Binder design review: a DUF4362 domain-containing protein from Clostridia

Target sequence: MIVKCLDDTLCSTLTVNKEYNVIEEAPEYYVIIDDKNNETICRKSRFSIIEDGDLTKKAKATINELNYQLENEAKDIKQFSIRKNSKGEIKEISIKFKFN

Starting minibinder: QNNSGFLTIEPNAGGGTITIKINYKALKKLLKKVKKKGGFSKSTKKKIIKQAQKAVKLLKLVLRKFKLSKKDRKQIKKIIKILTRIIVELQ

Modelled complex:
């Protein structure tokens, strides 16, 4: 599904009249790929639907390409840790990257 | 560093670590406030949305890249849901 941005207020990574690929749809929001190639949660009211259905293959191809790029960025992750409070709730997540 | 007290995302001084600190009381309080219309300036909304979007991105990376217990995976998904609601409510 492809949507056109009508409202970029409060969102520096959206551009009015630009088309975006929807990778997830919920009742009140889309997850789209923004101008910086990031997943971004956006209220549906910001968009109009341009194409529905036939572009699922293109959207899947874009999602697969984005996931490949994210996996390459994540190759340098050395380890991570979780700290919890006394109730067992996650308080802190630390992600450690490799550096040359 | 004027955080709202609900979430802190910072590199450490060595530059190799990103830390997400979560304050559940502040996060729940923020969710209540965003459901009350008209409580935030445009500038404040923009800052909260930007920080929450960044947190969701990093939490999704953790879910995708690491093997987590069922319990930890469920908690992270719950945090993502709360942050998503905040983002949607402010837009």
């Amino acid at each position: 599904m492809i949507v056109k941005c009508l409202d970029d207020t409060l969102c520096s990574t959206l551009t009015v009249n630009k088309e975006y690929n929807v990778i997830e749809e919920a009742p009140e929001y889309y997850v789209i790929i923004d101008d910086k190639n990031n997943e971004t949660i956006c209220r549906k009211s910001r968009f109009s639907i341009i194409e529905d259905g036939d572009l699922t293959k293109k959207a899947k191809a874009t999602i697969n390409e984005l996931n490949y790029q994210l996996e390459n960025e994540a190759k340098d992750i050395k380890q991570f840790s979780i700290r919890k409070n006394s109730k067992g709730e996650i308080k802190e997540i630390s992600i450690k990257f490799k550096f040359n | 560093q004027n955080n709202s007290g609900f979430l802190t995302i910072e590199p450490n001084a060595g530059g190799g670590t990103i830390t997400i600190k979560i304050n559940y009381k502040a996060l729940k309080k923020l969710l209540k406030k965003v459901k009350k219309k008209g409580g935030f300036s445009k500038s404040t909304k923009k800052k909260i949305i930007k920080q929450a979007q960044k947190a969701v991105k990093l939490l999704k990376l953790v879910l995708r890249k690491f093997k987590l217990s069922k319990k930890d995976r469920k908690q992270i998904k719950k945090i993502i849901k709360i942050l998503t609601r905040i983002i949607v409510e402010l837009q």

All structures and outcomes described here are predictions from a structural model, plausible but not verified by experiment.

1. What L61K+Q75K produces in the binder is weaker predicted binding than the starting design, which remains the reference. Originally, L61 grazes target I77, while Q75 hydrogen-bonds to the backbone of target G88 and I90. The mutant cannot be placed reliably, so neither lysine can be singled out.

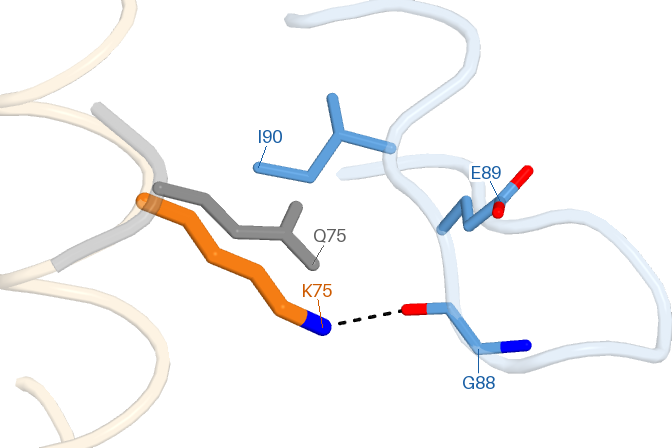
Q75K beside target G88, E89 and I90, with the old side chain gray, the new one orange and target residues blue. The close-ups each come from a single predicted structure, whose polar contacts are dashed; the description keeps to bonds found in a majority of the models.

2. Predicted engagement of the target by the G16A+Q75M mutant wanes. G16, in the binder's second strand, pairs backbone to backbone with target F97, and methionine lacks the hydrogen-bonding amide of Q75. Either change could matter, but the mutant's contacts are uncertain.

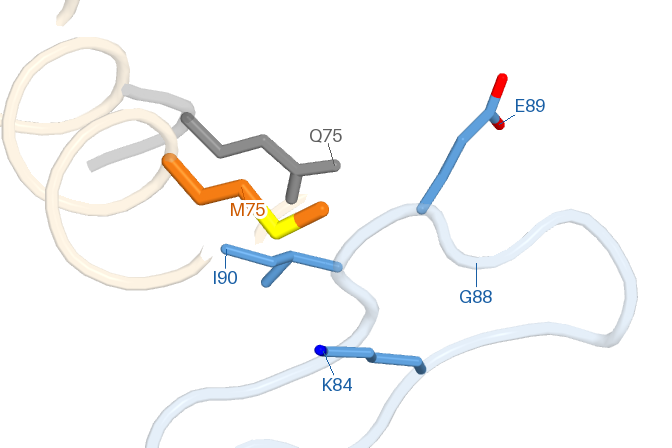
Q75M with target K84, G88, E89 and I90.

3. If you make K57V+V62D+T84N, predicted binding goes down. In the reference, K57 hydrogen-bonds to target N38, V62 rests against target F80 and I95, and T84 meets target Y29 and I41. No dependable complex emerges, though burying aspartate among hydrophobic side chains is a plausible cost.

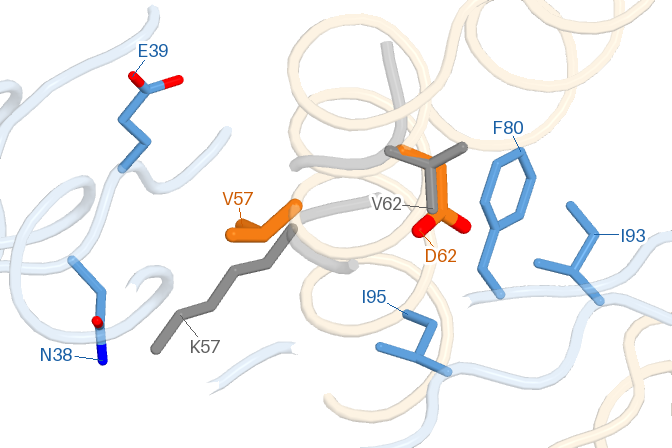
V62D and K57V laid onto the earlier design's pose, with target N38, E39, F80, I93 and I95.

4. If L68R+L90K is introduced, the computed verdict is impairment. Binder L68 leans on target F80 from a loop, and L90 just reaches target L10. Charged replacements probably suit these nonpolar neighbors poorly, although the model leaves the mutant's position unresolved.

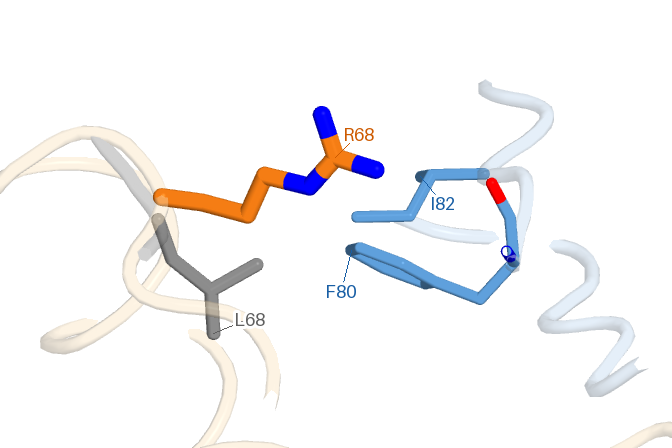
L68R laid onto the earlier design's pose, near target F80 and I82.

5. If we introduce I20Y+Q53N, we see far tighter predicted binding, and this mutant becomes the reference. The strand pairing slides by two residues: binder positions 16, 18 and 20 now pair with target F99, F97 and I95 instead of F97, I95 and I93. Y20 also lies against target F97, an aromatic contact that may favor the new register. In helix 2, N53 keeps glutamine's hydrogen bond to the target I41 backbone. The two contributions are not separated.

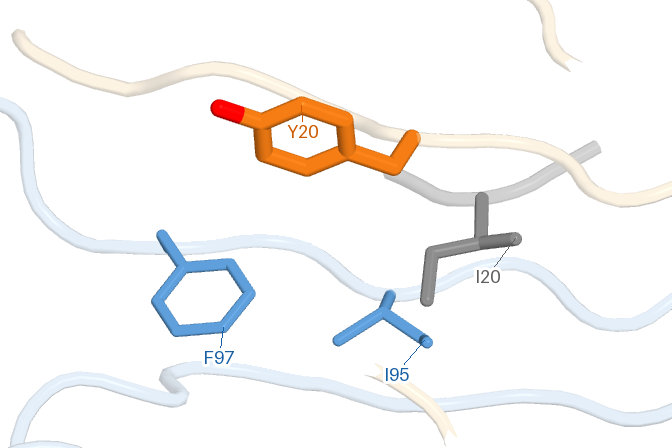
I20Y with target I95 and F97, the old binder laid onto the new pose.

6. What K46E+V88L produces is weaker modelled binding. E46 stays against target L10 but leaves target S12, while L88 adds target E28 to valine's contacts. Elsewhere, binder Q91 loses touch with target C42, and K57 loses its hydrogen bond to target N38. The larger leucine may unsettle the nearby binder terminus, but its effect is not isolated.

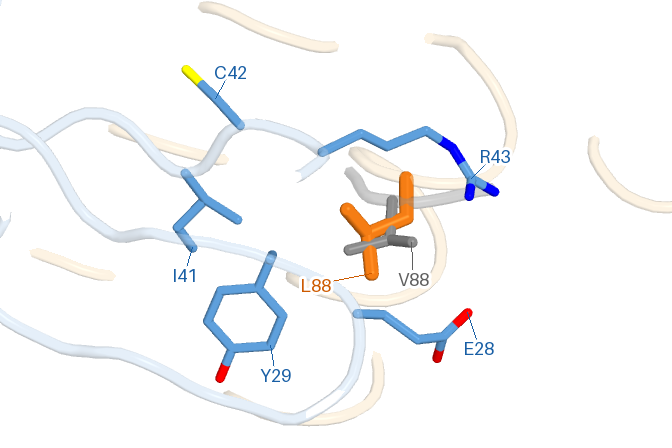
V88L among target E28, Y29, I41, C42 and R43.

7. Predicted engagement by the N53L+Q75K mutant persists about unchanged, and the reference stands. L53 trades the hydrogen bond to target I41 for nonpolar contact. K75 bonds to the backbone of target G88 instead of I90 and approaches the like-charged target K84. Neither amide appears indispensable here, though opposing effects could cancel.

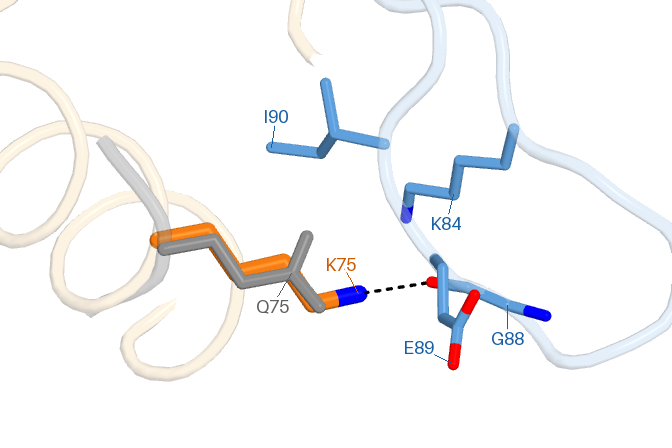
Q75K with target K84, G88, E89 and I90.

8. If you make Y20I+L61M+V88L, predicted binding goes down sharply. The strand returns to its original register even with N53 present, suggesting that Y20 supports the shifted pairing. M61 also exchanges leucine's contacts with target L70, E73, A74 and F97 for target I77, while L88 keeps valine's partners. All three replacements may share in the loss.

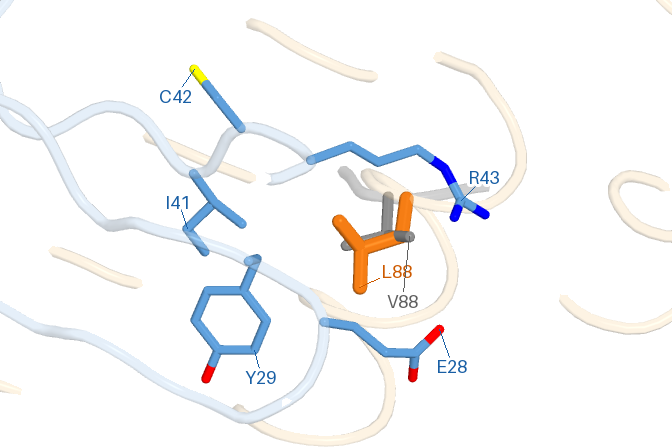
V88L beside target E28, Y29, I41, C42 and R43.

9. If K42G+R64A is introduced, the predicted verdict for binding is impairment. G42 scarcely reaches target L10, and A64 gives up arginine's salt bridge to target E71, hydrogen bond to target N67 and contact with target L70. Shortening both side chains probably removes useful support, and glycine may also loosen helix 2.

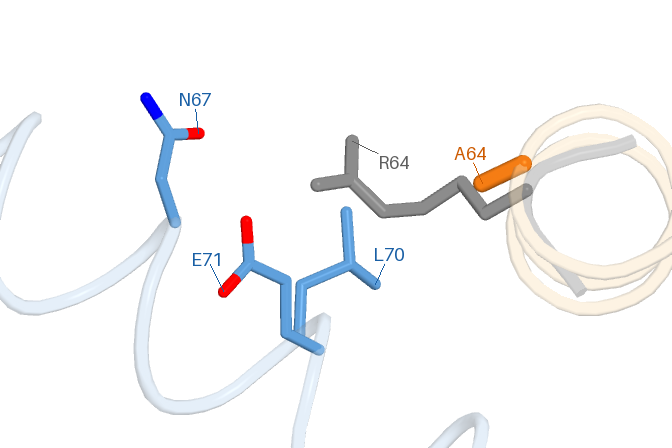
R64A with target N67, L70 and E71.

10. With K65I+Q91W, what we see is much looser binding in the model. I65 loses lysine's hydrogen bonds to the backbone of target A74 and I77. W91 touches target L10, I41, C42 and R46, but forfeits glutamine's hydrogen bonds to target R46 and the backbone of target I41 and R43. Nonpolar bulk seems a poor substitute for these polar links.

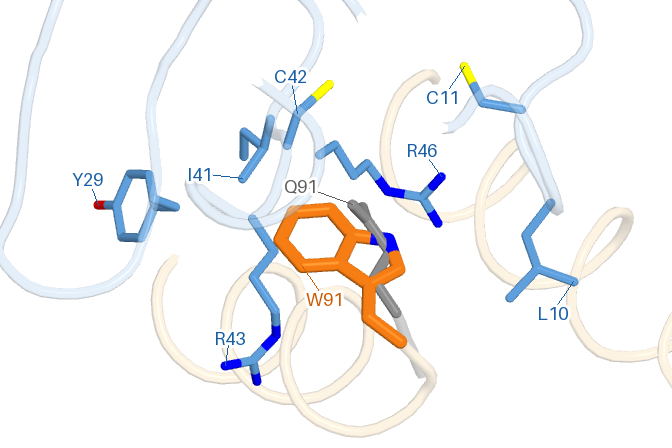
Q91W with target L10, I41, C42, R43 and R46.

11. What G16W+K21N+I87V produces is far weaker predicted binding. In the reference, G16 pairs with target F99, K21 lies across target E92 and S94, and I87 touches target I41. Tryptophan could crowd the paired strands and the shorter side chains could lose contact, but there is no trustworthy complex to show which matters.

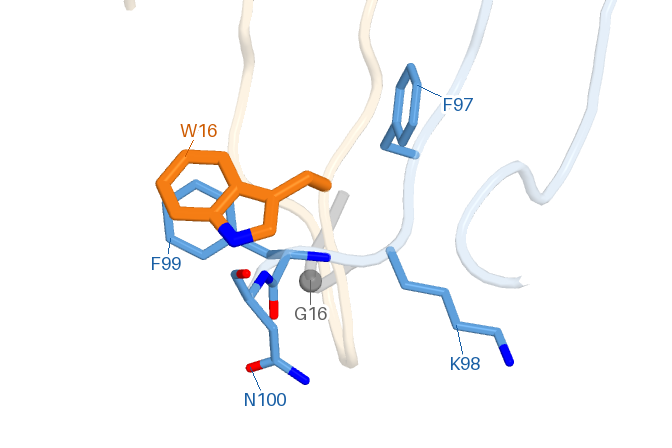
G16W laid onto the earlier design's pose, with target F97, K98, F99 and N100.

12. Predicted engagement by the K46E+L58N mutant intensifies, making it the reference. E46 still touches target L10, and N58 still touches target F97. Contacts along helix 2 rearrange: K60 gains a salt bridge to target E24, while K57 loses one to target E73 and nears the like-charged target K75. These mixed changes do not clearly explain the gain. K46E also occurs in mutant 6, so the accompanying replacement appears to matter.

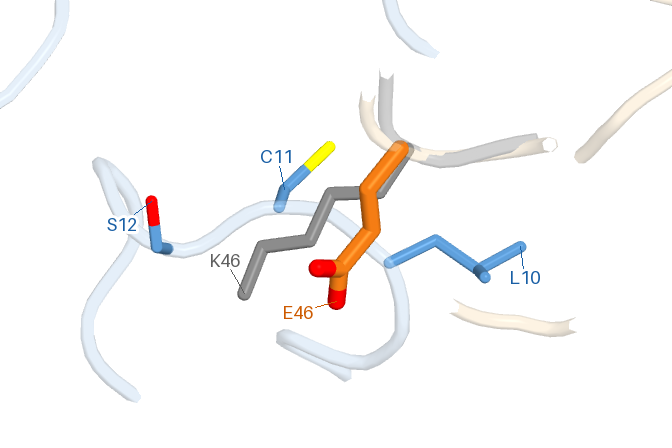
K46E beside target L10, C11 and S12.

13. If you make K42D+F66I+T84I, predicted binding goes up, and all three replacements join the reference. Each keeps its partners: D42 has target L10, I66 has target I77 and F80, and I84 has target Y29 and I41. Binder E46 gains a hydrogen bond to target S12. Isoleucine may suit the largely nonpolar patch at position 84 better than threonine, but the credit belongs to the set.

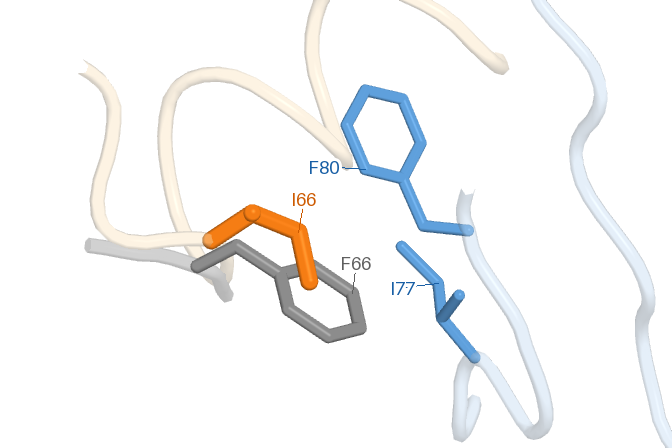
F66I with target I77 and F80.

14. If G39K+L61M is introduced, the computed verdict is essentially no change, so the reference is kept. Binder position 39 makes no lasting target contact with either residue. M61 meets target K75, I77 and F97 just as leucine does, suggesting that a similarly sized hydrophobic side chain serves equally well here.

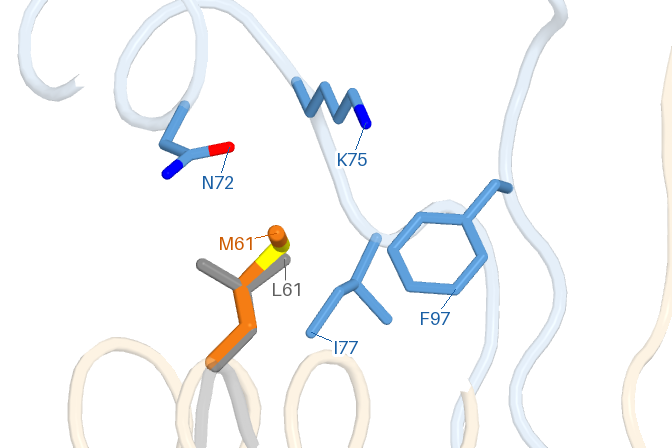
L61M among target N72, K75, I77 and F97.

15. If we introduce K45I+V62F, we see roughly steady predicted binding, and neither replacement is carried forward. I45 retains contact with target L10. F62 reaches target I82 and I93 as well as F80 and I95, but binder L68 loses target F80 and D72 loses target I82. The ring may simply take over surface that its neighbors already cover.

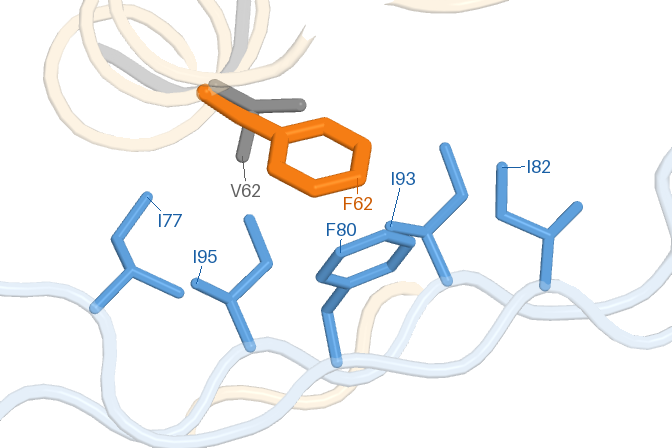
V62F with target I77, F80, I82, I93 and I95.

16. What K21F+N58D+Q91E produces is weaker predicted binding. F21 loses contact with target S94, and D58 puts a charge beside target F97. E91 forms a salt bridge with target R46 but drops the hydrogen bond to the target I41 backbone. Binder I18 also slips back to pairing with target I95, so Y20 alone does not guarantee the shifted register. That slip may contribute, though its cause is unresolved.

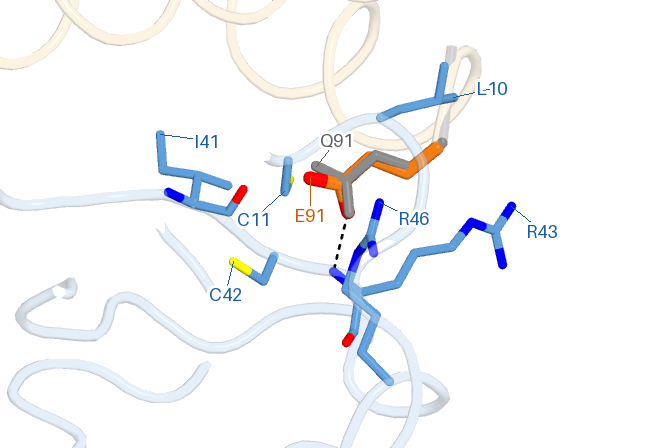
Q91E with target L10, I41, C42, R43 and R46.

The best design overall is mutant 13, which carries I20Y+K42D+K46E+Q53N+L58N+F66I+T84I and is predicted to bind far better than the start.

Final sequence: QNNSGFLTIEPNAGGGTITYKINYKALKKLLKKVKKKGGFSDSTKEKIIKQANKAVKNLKLVLRKIKLSKKDRKQIKKIIKILIRIIVELQ

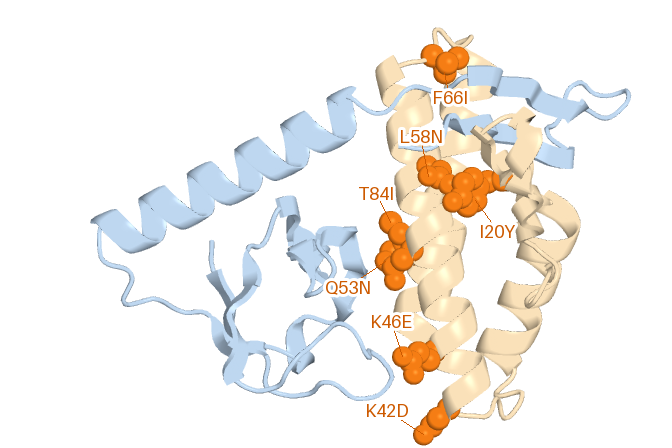
The whole final complex, with the target pale blue, the binder pale orange and side chains that differ from the start as orange spheres.

The predictions favor a binder strand whose positions 16, 18, 20 and 22 pair with target F99, F97, I95 and I93, with tyrosine at 20 against target F97. The largest gain accompanies this register, and both mutants that revert from it fare worse.

Around that strand, they favor hydrophobic side chains at binder positions 61, 62, 66 and 68, covering target I77, F80, I95 and F97, and at 84, 87 and 88, covering target Y29 and I41. Moderate size seems sufficient, since no mutant enlarging 62 or 88 improves. The favored polar contacts come from long basic side chains at binder positions 60, 64 and 65, which reach target carboxylates or backbone, and from glutamine at 91, which hydrogen-bonds to target I41, R43 and R46.

The predictions disfavor mutants with charge at binder positions 61, 62 or 68, larger residues at 16, leucine at 88, truncation at 42 and 64, or a replacement for Q91. Because every mutant combines replacements, these preferences for individual positions remain inferences.